Q: The target is Mini-ribonuclease 3 from Cyanophyceae: MFVPESDPLRGDRRLSPAAAKQLAPQALAYLGDALYEFHVRLRLLLPAQRSHQVHQSVVGAVRAERQAELLVSLLPLLTAEELEIVRRGRNAAGRVPRRLTGEYYQQATGLETLLGYLYLCDPQRLQALLQQLPVTEY

The starting minibinder is: RRRLRRMLEFVQIFFKVADGDDDAAEEFEEYAKKLEKNATPKEKKMIKQYLELFREYLKERRRKRRR

Folding the sequences together gives this model.
Amino acid sequence: MFVPESDPLRGDRRLSPAAAKQLAPQALAYLGDALYEFHVRLRLLLPAQRSHQVHQSVVGAVRAERQAELLVSLLPLLTAEELEIVRRGRNAAGRVPRRLTGEYYQQATGLETLLGYLYLCDPQRLQALLQQLPVTEY
Amino acid sequence: RRRLRRMLEFVQIFFKVADGDDDAAEEFEEYAKKLEKNATPKEKKMIKQYLELFREYLKERRRKRRR
Repeated sequence: MFVPESDPLRGDRRLSPAAAKQLAPQALAYLGDALYEFHVRLRLLLPAQRSHQVHQSVVGAVRAERQAELLVSLLPLLTAEELEIVRRGRNAAGRVPRRLTGEYYQQATGLETLLGYLYLCDPQRLQALLQQLPVTEY
Repeated sequence: RRRLRRMLEFVQIFFKVADGDDDAAEEFEEYAKKLEKNATPKEKKMIKQYLELFREYLKERRRKRRR
């Protein structure tokens, strides 16, 4: 059953970029965390790509490393404004458990912040970037 | 992969410069040259895209911080 008025990923519901930037980076990353997980789970539901390499390593450290890799691959596609959002998200990651602190976690949080930001102010851009992500390995 | 490890280090240096660490600026340029020298033609195209974005971003950020 469809959502009655709009699909959140369809993009008629927006904030301006300025309004989205006023949200705390942690709030944007909180949203981006759900968006990333939704995207991965949706990918697993597509029967044409049910790989033998199942997503069996969904622990925090492996996920953060994967997200850091994805961020690095996306960087050359980003605008300067998007890169600033990533930087803010990376810097917001300073309150993490010690055993997972490091460059992976900062990069992963930067990605999630970007995803949340784009969802709110440019969902067509979000969809385009998600299509560039190789989400099936590990 | 070893490629990914080097790119993560490069990105970290970039963000240090973006956050105002002027000592990292020289390190950034040296690391960029090393990446380009040892890259395949496909990798060189990719590295150029990173460098163009990073340098443009750092220029604009410096003007806003007023050094």

A: All structures and outcomes here are predicted, not measured.

Q: The first mutant gives the binder valine in place of Leu8, alanine in place of Gln49 and valine in place of Tyr57. Leu8 touches target Ala68, Val72 and Tyr104, Gln49 grazes target Pro76, and Tyr57 hydrogen-bonds to target Glu84 and Arg87. Does it hold on more tightly?

A: Seemingly not; its predicted grip loosens. Val8 keeps target Tyr104 but loses Ala68 and Val72, while Val57 loses steady contact. The shorter side chains may leave gaps.

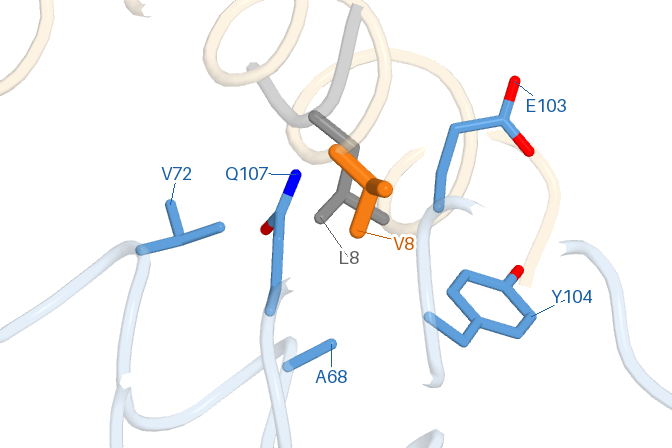
Valine (orange) in place of Leu8 (gray), with target Ala68, Val72 and Tyr104 in blue. Only one of the repeated predictions is pictured each time, with dashes for its possible hydrogen bonds; only those that persist from model to model count as bonds in the text.

Q: Take isoleucine in place of Val11, serine in place of Asp19 and leucine in place of Phe54. Val11 and Phe54 touch target Leu75; Asp19 forms a salt bridge with target Arg87 and hydrogen-bonds to Asn91. What happens to affinity?

A: Predicted affinity falls sharply. Ile11 adds target Val72, but Leu54 disengages and Ser19 cannot form the salt bridge, a plausible cost.

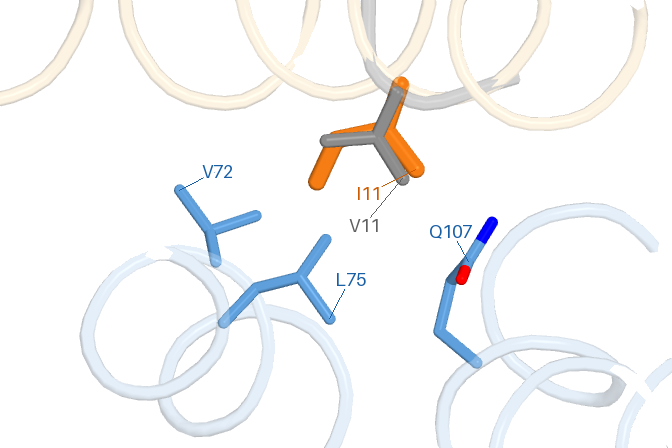
Isoleucine in place of Val11, with target Val72 and Leu75.

Q: Met7 grazes target Val72, which Leu8 also touches. Is binding worse with tryptophan in place of Met7 and valine in place of Leu8?

A: No, it is predicted to be better, making this the current lead. Trp7 rests on target Val72, and Val8 meets target Glu103, Tyr104 and Gln107. The broad ring may cover the nonpolar surface that valine vacates.

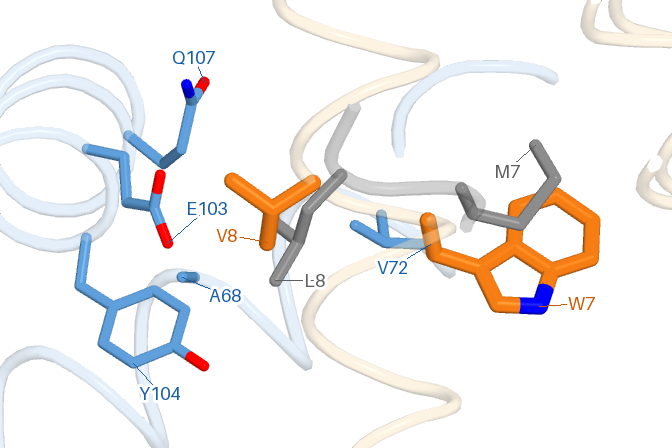
Tryptophan in place of Met7 and valine in place of Leu8, with target Val72 and Tyr104.

Q: Leu4 now touches target Glu65, Glu69 and Tyr104; Phe15 lies against target Leu75, Val86, Arg87 and Arg90. Is tryptophan in place of Leu4 with methionine in place of Phe15 worth pursuing?

A: No, modelled binding is far worse. Trp4 loses target Glu65 and Tyr104, and Met15 keeps only the arginines, probably leaving a hydrophobic patch underfilled.

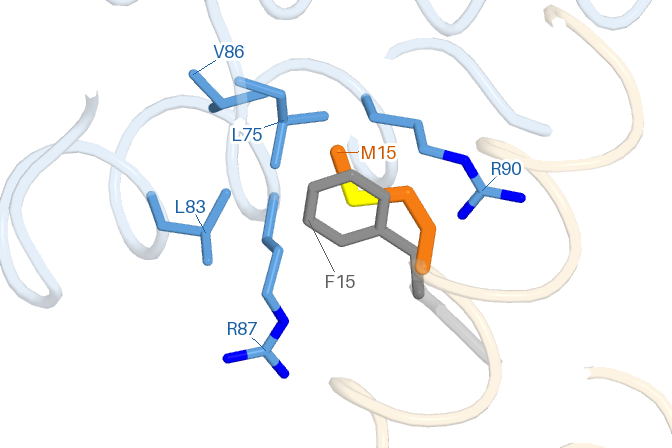
Methionine in place of Phe15, with target Leu75, Val86 and Arg87.

Q: Phe15 and Asp19 engage target Arg87, which Ala18 brushes. Do serine in place of Phe15, asparagine in place of Ala18 and glycine in place of Asp19 strengthen binding?

A: No, predicted binding gets much weaker, with no reliable placement on the target. Losing both ring and charge is a likely cause.

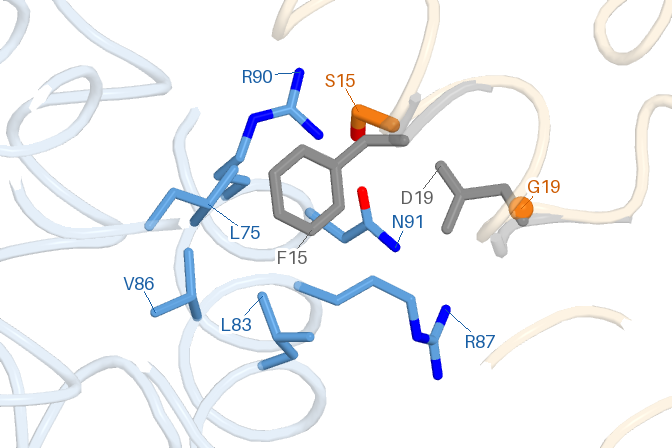
Serine in place of Phe15 and glycine in place of Asp19, overlaid on the earlier pose, with target Arg87 and Asn91.

Q: Phe14 and Leu53 both touch target Leu83. With tyrosine in place of Phe14 and phenylalanine in place of Leu53, would binding get stronger?

A: No, it is expected to weaken greatly, and the pose is uncertain. This nonpolar spot may not accommodate a hydroxyl or extra bulk.

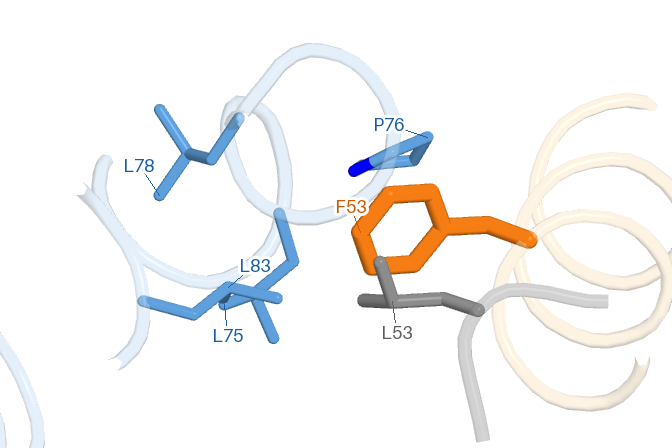
Phenylalanine in place of Leu53, with target Pro76 and Leu83.

Q: Consider phenylalanine in place of Leu4, glutamine in place of Met46 and leucine in place of Glu60. Leu4 touches target Glu65, Glu69 and Tyr104, Met46 meets target Val72 and Ser73, and Glu60 skims target Ala80. Is the grip tighter?

A: Seemingly not; the computed grip loosens greatly. Phe4 retains only target Glu69, Gln46 disengages, and Leu60 stays marginal. Lost packing probably explains it.

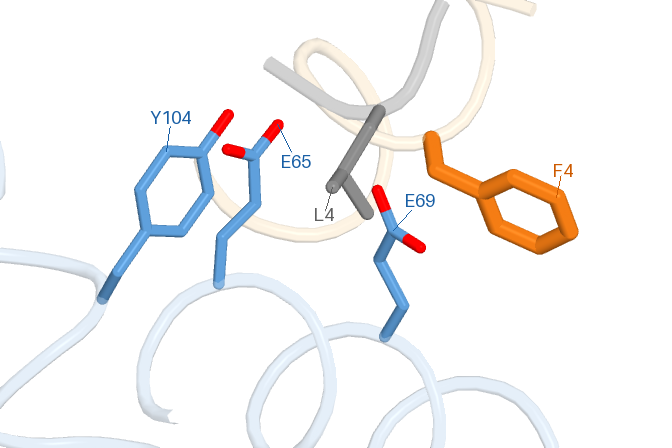
Phenylalanine in place of Leu4, with target Glu65, Glu69 and Tyr104.

Q: Arg5 grazes target Glu103 and Tyr104, while Leu53 touches target Leu83. What do tryptophan in place of Arg5 and isoleucine in place of Leu53 do to affinity?

A: They reduce predicted affinity. Trp5 gains packing against target Leu100 and Tyr104, but Ile53 trades target Leu83 for Pro76, perhaps a poor exchange.

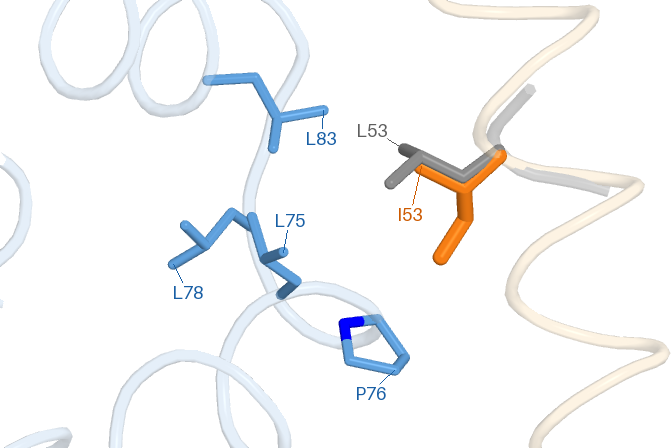
Isoleucine in place of Leu53, with target Pro76 and Leu83.

Q: Ala18 brushes target Arg87, and binder Glu29 has no steady target contact. Is binding worse with tryptophan in place of Ala18 and leucine in place of Glu29?

A: No, it is predicted to be about the same, so the current lead stays. Trp18 reaches target Leu83, Glu84 and Arg87, while Leu29 remains uninvolved. Asp19 loses its hydrogen bond to target Asn91, possibly offsetting the gain.

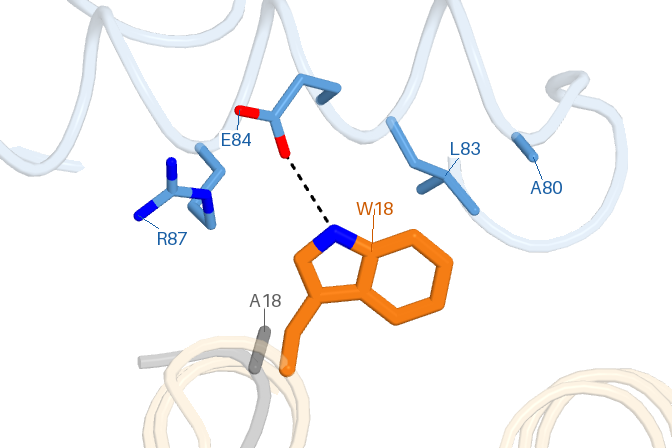
Tryptophan in place of Ala18, with target Leu83, Glu84 and Arg87.

Q: Leu4 and Val8 share target Tyr104, and Asp19 pairs with target Arg87. Are tryptophan in place of Leu4, isoleucine in place of Val8 and glutamine in place of Asp19 worth pursuing?

A: No, computed binding is far worse, without a trustworthy pose. Added bulk or the missing charge could be responsible.

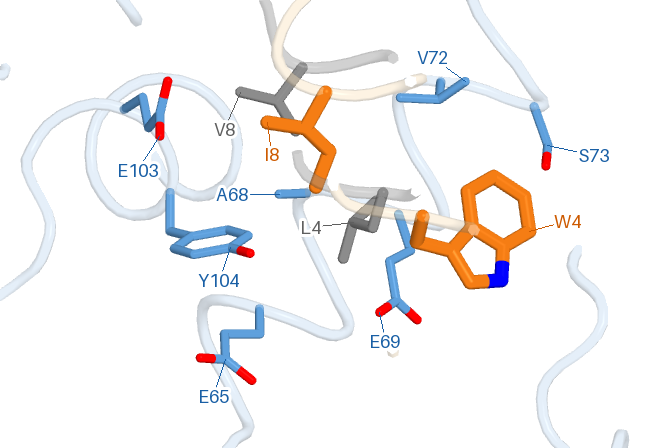
Tryptophan in place of Leu4 and isoleucine in place of Val8, with target Glu69 and Tyr104.

Q: Arg5 and Gln12 skim target Glu103, and Asp19 holds target Arg87. Do lysine in place of Arg5, tyrosine in place of Gln12 and glutamine in place of Asp19 strengthen binding?

A: No, predicted binding is much weaker, and no dependable arrangement emerges. Neutralizing Asp19 is again a suspect, though tyrosine may also crowd its polar surroundings.

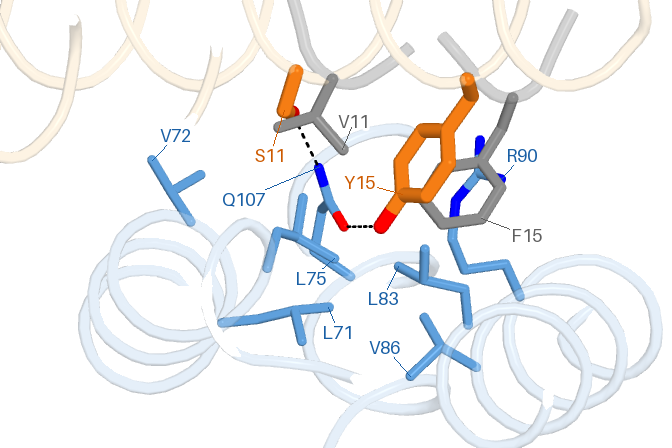
Tyrosine in place of Phe15 and serine in place of Val11, with target Leu75 and Gln107.

Q: That skips a mutant that comes just before it: serine in place of Val11, tyrosine in place of Phe15 and asparagine in place of Ala18. Val11 and Phe15 share target Leu75, and Ala18 brushes target Arg87. Would binding get stronger?

A: No, it is expected to weaken sharply. Ser11 and Tyr15 hydrogen-bond to target Gln107, but position 11 loses its nonpolar packing and Asn18 makes no steady contact. Hydrogen bonds, which compete with water, probably cannot repay that loss. Neither this mutant nor the one with tyrosine in place of Gln12 is carried forward.

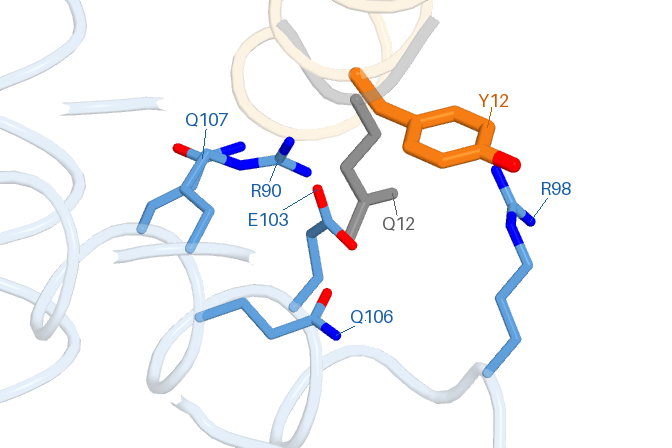
Tyrosine in place of Gln12, with target Arg90, Glu103 and Gln107.

Q: Phe14 touches target Leu83, and Phe15 covers target Leu75 and Val86. Does a mutant with leucine in place of Phe14 and glutamate in place of Phe15 hold on more tightly?

A: Seemingly not; its modelled grip is far looser and its placement unresolved. Burying a charge against nonpolar residues is probably costly, despite the nearby arginines.

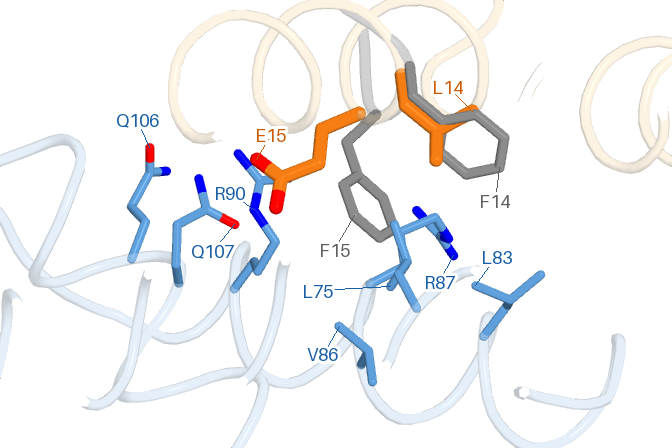
Leucine in place of Phe14 and glutamate in place of Phe15, overlaid on the earlier pose, with target Leu75 and Leu83.

Q: Asp19 pairs with target Arg87, and Leu53 meets target Leu83. How do glutamine in place of Asp19 and tyrosine in place of Leu53 affect affinity?

A: Predicted affinity drops steeply, with no credible pose. Glutamine cannot make the salt bridge, and tyrosine may be too large.

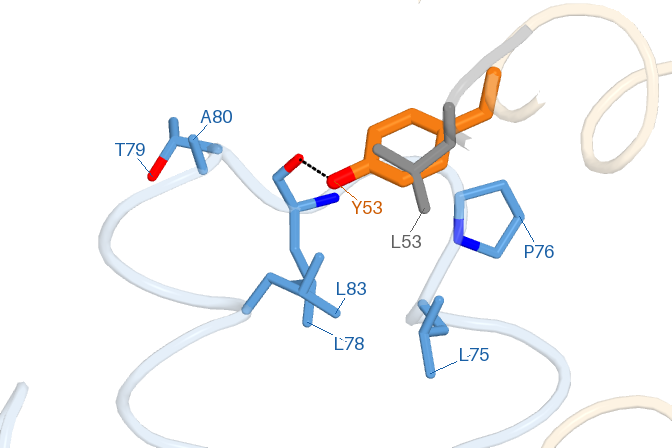
Tyrosine in place of Leu53, with target Pro76 and Leu83.

Q: Asp19 engages target Arg87 and Asn91, and Gln49 rests on target Pro76. Is binding worse with glutamate in place of Asp19 and histidine in place of Gln49?

A: Yes, it is predicted to be far worse. His49 keeps target Pro76, and Glu19 keeps target Asn91 but loses the salt bridge. Side-chain length therefore seems to matter alongside charge.

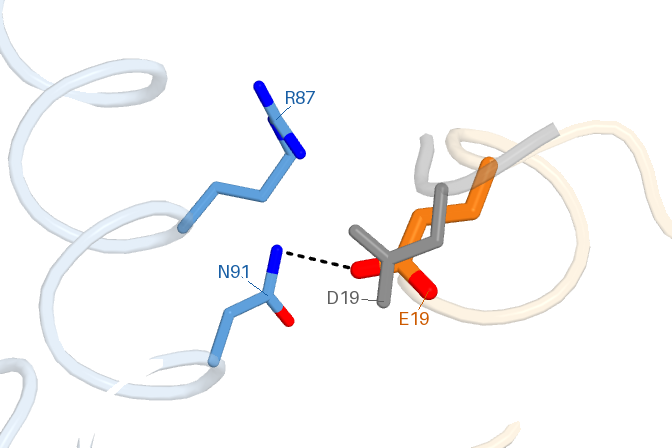
Glutamate in place of Asp19, with target Arg87 and Asn91.

Q: Gln49 touches target Pro76, while Tyr57 now only grazes target Glu84 and Arg87. Are alanine in place of Gln49 and valine in place of Tyr57 worth pursuing in the current lead?

A: Not for binding, which is predicted to be about unchanged. Ala49 still meets target Pro76, and Val57 skims target Leu83. This hints that Val8 hurt the first mutant, although Tyr57 had more to lose there.

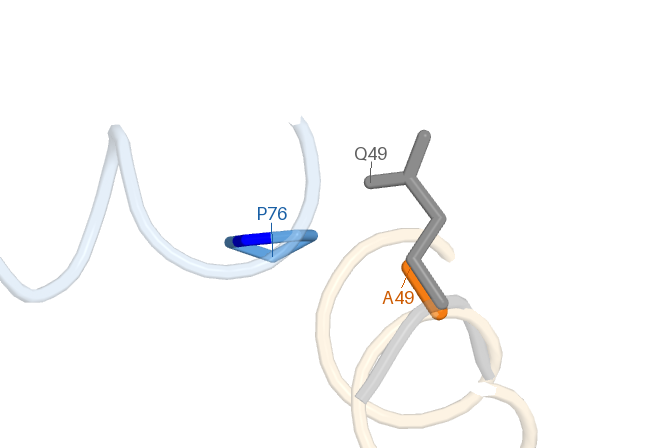
Alanine in place of Gln49, with target Pro76.

Q: Arg5 grazes target Glu103, Phe15 covers target Leu75 and Val86, and Leu53 meets target Leu83. Do aspartate in place of Arg5, isoleucine in place of Phe15 and alanine in place of Leu53 strengthen binding?

A: No, computed binding gets much weaker, and the contacts cannot be trusted. Smaller side chains probably leave cavities, and Asp5 may repel target Glu103.

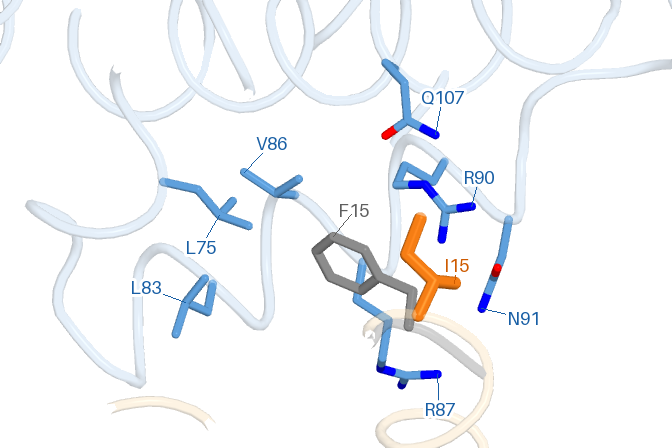
Isoleucine in place of Phe15, overlaid on the earlier pose, with target Leu75 and Val86.

Q: Gln12 grazes target Arg90, Ala18 brushes target Arg87, and Met46 touches target Val72 and Ser73. With asparagine in place of Gln12, tyrosine in place of Ala18 and leucine in place of Met46, would binding get stronger?

A: Yes, it is predicted to, and this becomes the current lead. Asn12 hydrogen-bonds to target Arg90, Tyr18 lies across target Leu83, Glu84 and Arg87, and Leu46 meets target Ser73 and Pro76. Firming up marginal contacts probably helps, though no substitution earns the credit alone.

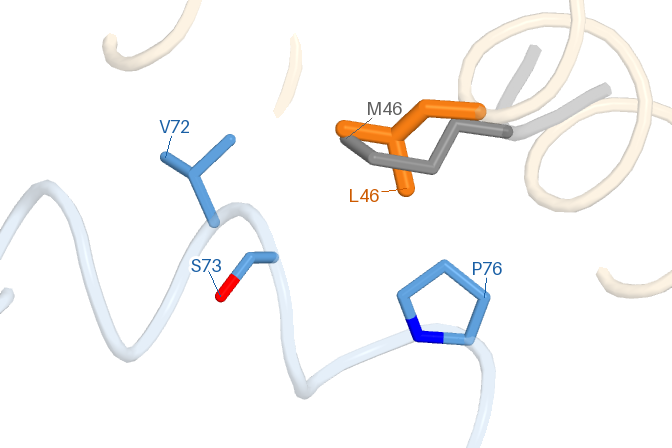
Leucine in place of Met46, with target Val72, Ser73 and Pro76.

Q: Arg5 now forms a salt bridge with target Glu103, while Phe15 and Leu53 touch target Leu75 and Leu83, respectively. Do isoleucine in place of Arg5, glutamine in place of Phe15 and glutamate in place of Leu53 tighten the grip?

A: Seemingly not; the predicted grip loosens greatly, leaving the pose in doubt. Removing a salt bridge and setting polar groups against leucines are both plausible causes.

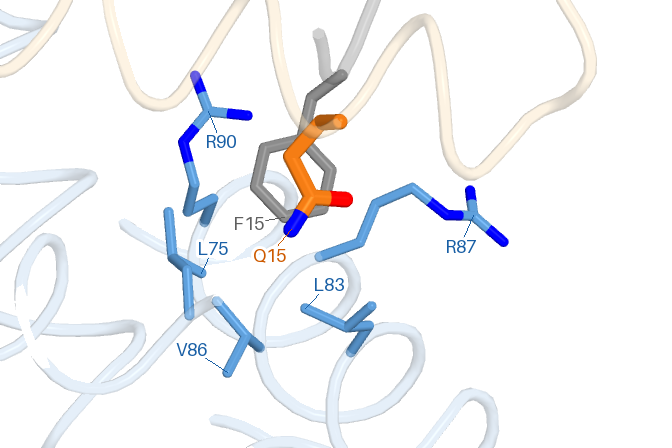
Glutamine in place of Phe15, with target Leu75, Val86 and Arg90.

Q: Which design is best overall?

A: The one combining Trp7, Val8, Asn12, Tyr18 and Leu46, predicted to bind far better than the start through a confidently modelled interface: RRRLRRWVEFVNIFFKVYDGDDDAAEEFEEYAKKLEKNATPKEKKLIKQYLELFREYLKERRRKRRR

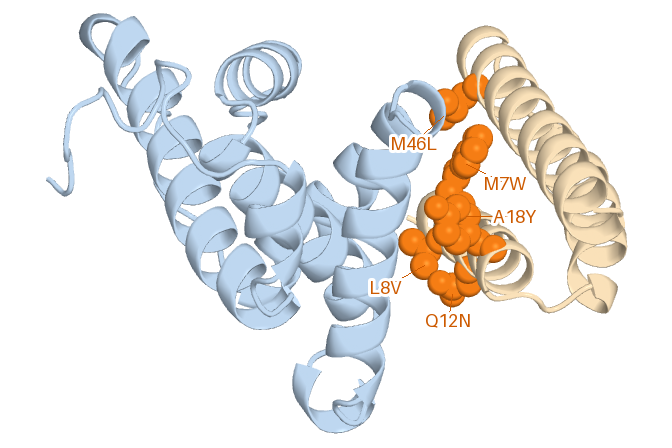
The final complex, with the target pale blue, the binder pale orange and the substituted side chains as orange spheres.

Q: What does this target want from a binder?

A: The predictions favor nonpolar cover over target Val72, Leu75, Pro76, Leu83 and Val86. The binder supplies it through Trp7, Phe14, Phe15 and Tyr18 on its first helix, and Leu46, Tyr50 and Leu53 on its third. Its aliphatic Leu4 and Val8 sit against target Tyr104. Around that patch, the predictions favor polar partners of suitable reach: Arg5 for target Glu103, Asn12 for target Arg90, and the short, acidic Asp19 for target Arg87.

They argue against aromatic bulk at binder position 4, polar groups in the hydrophobic patch, and replacing Phe15, Asp19 or Leu53. Every mutant altering one of those three is predicted to bind worse, though each carries other substitutions too, so their individual importance remains an inference.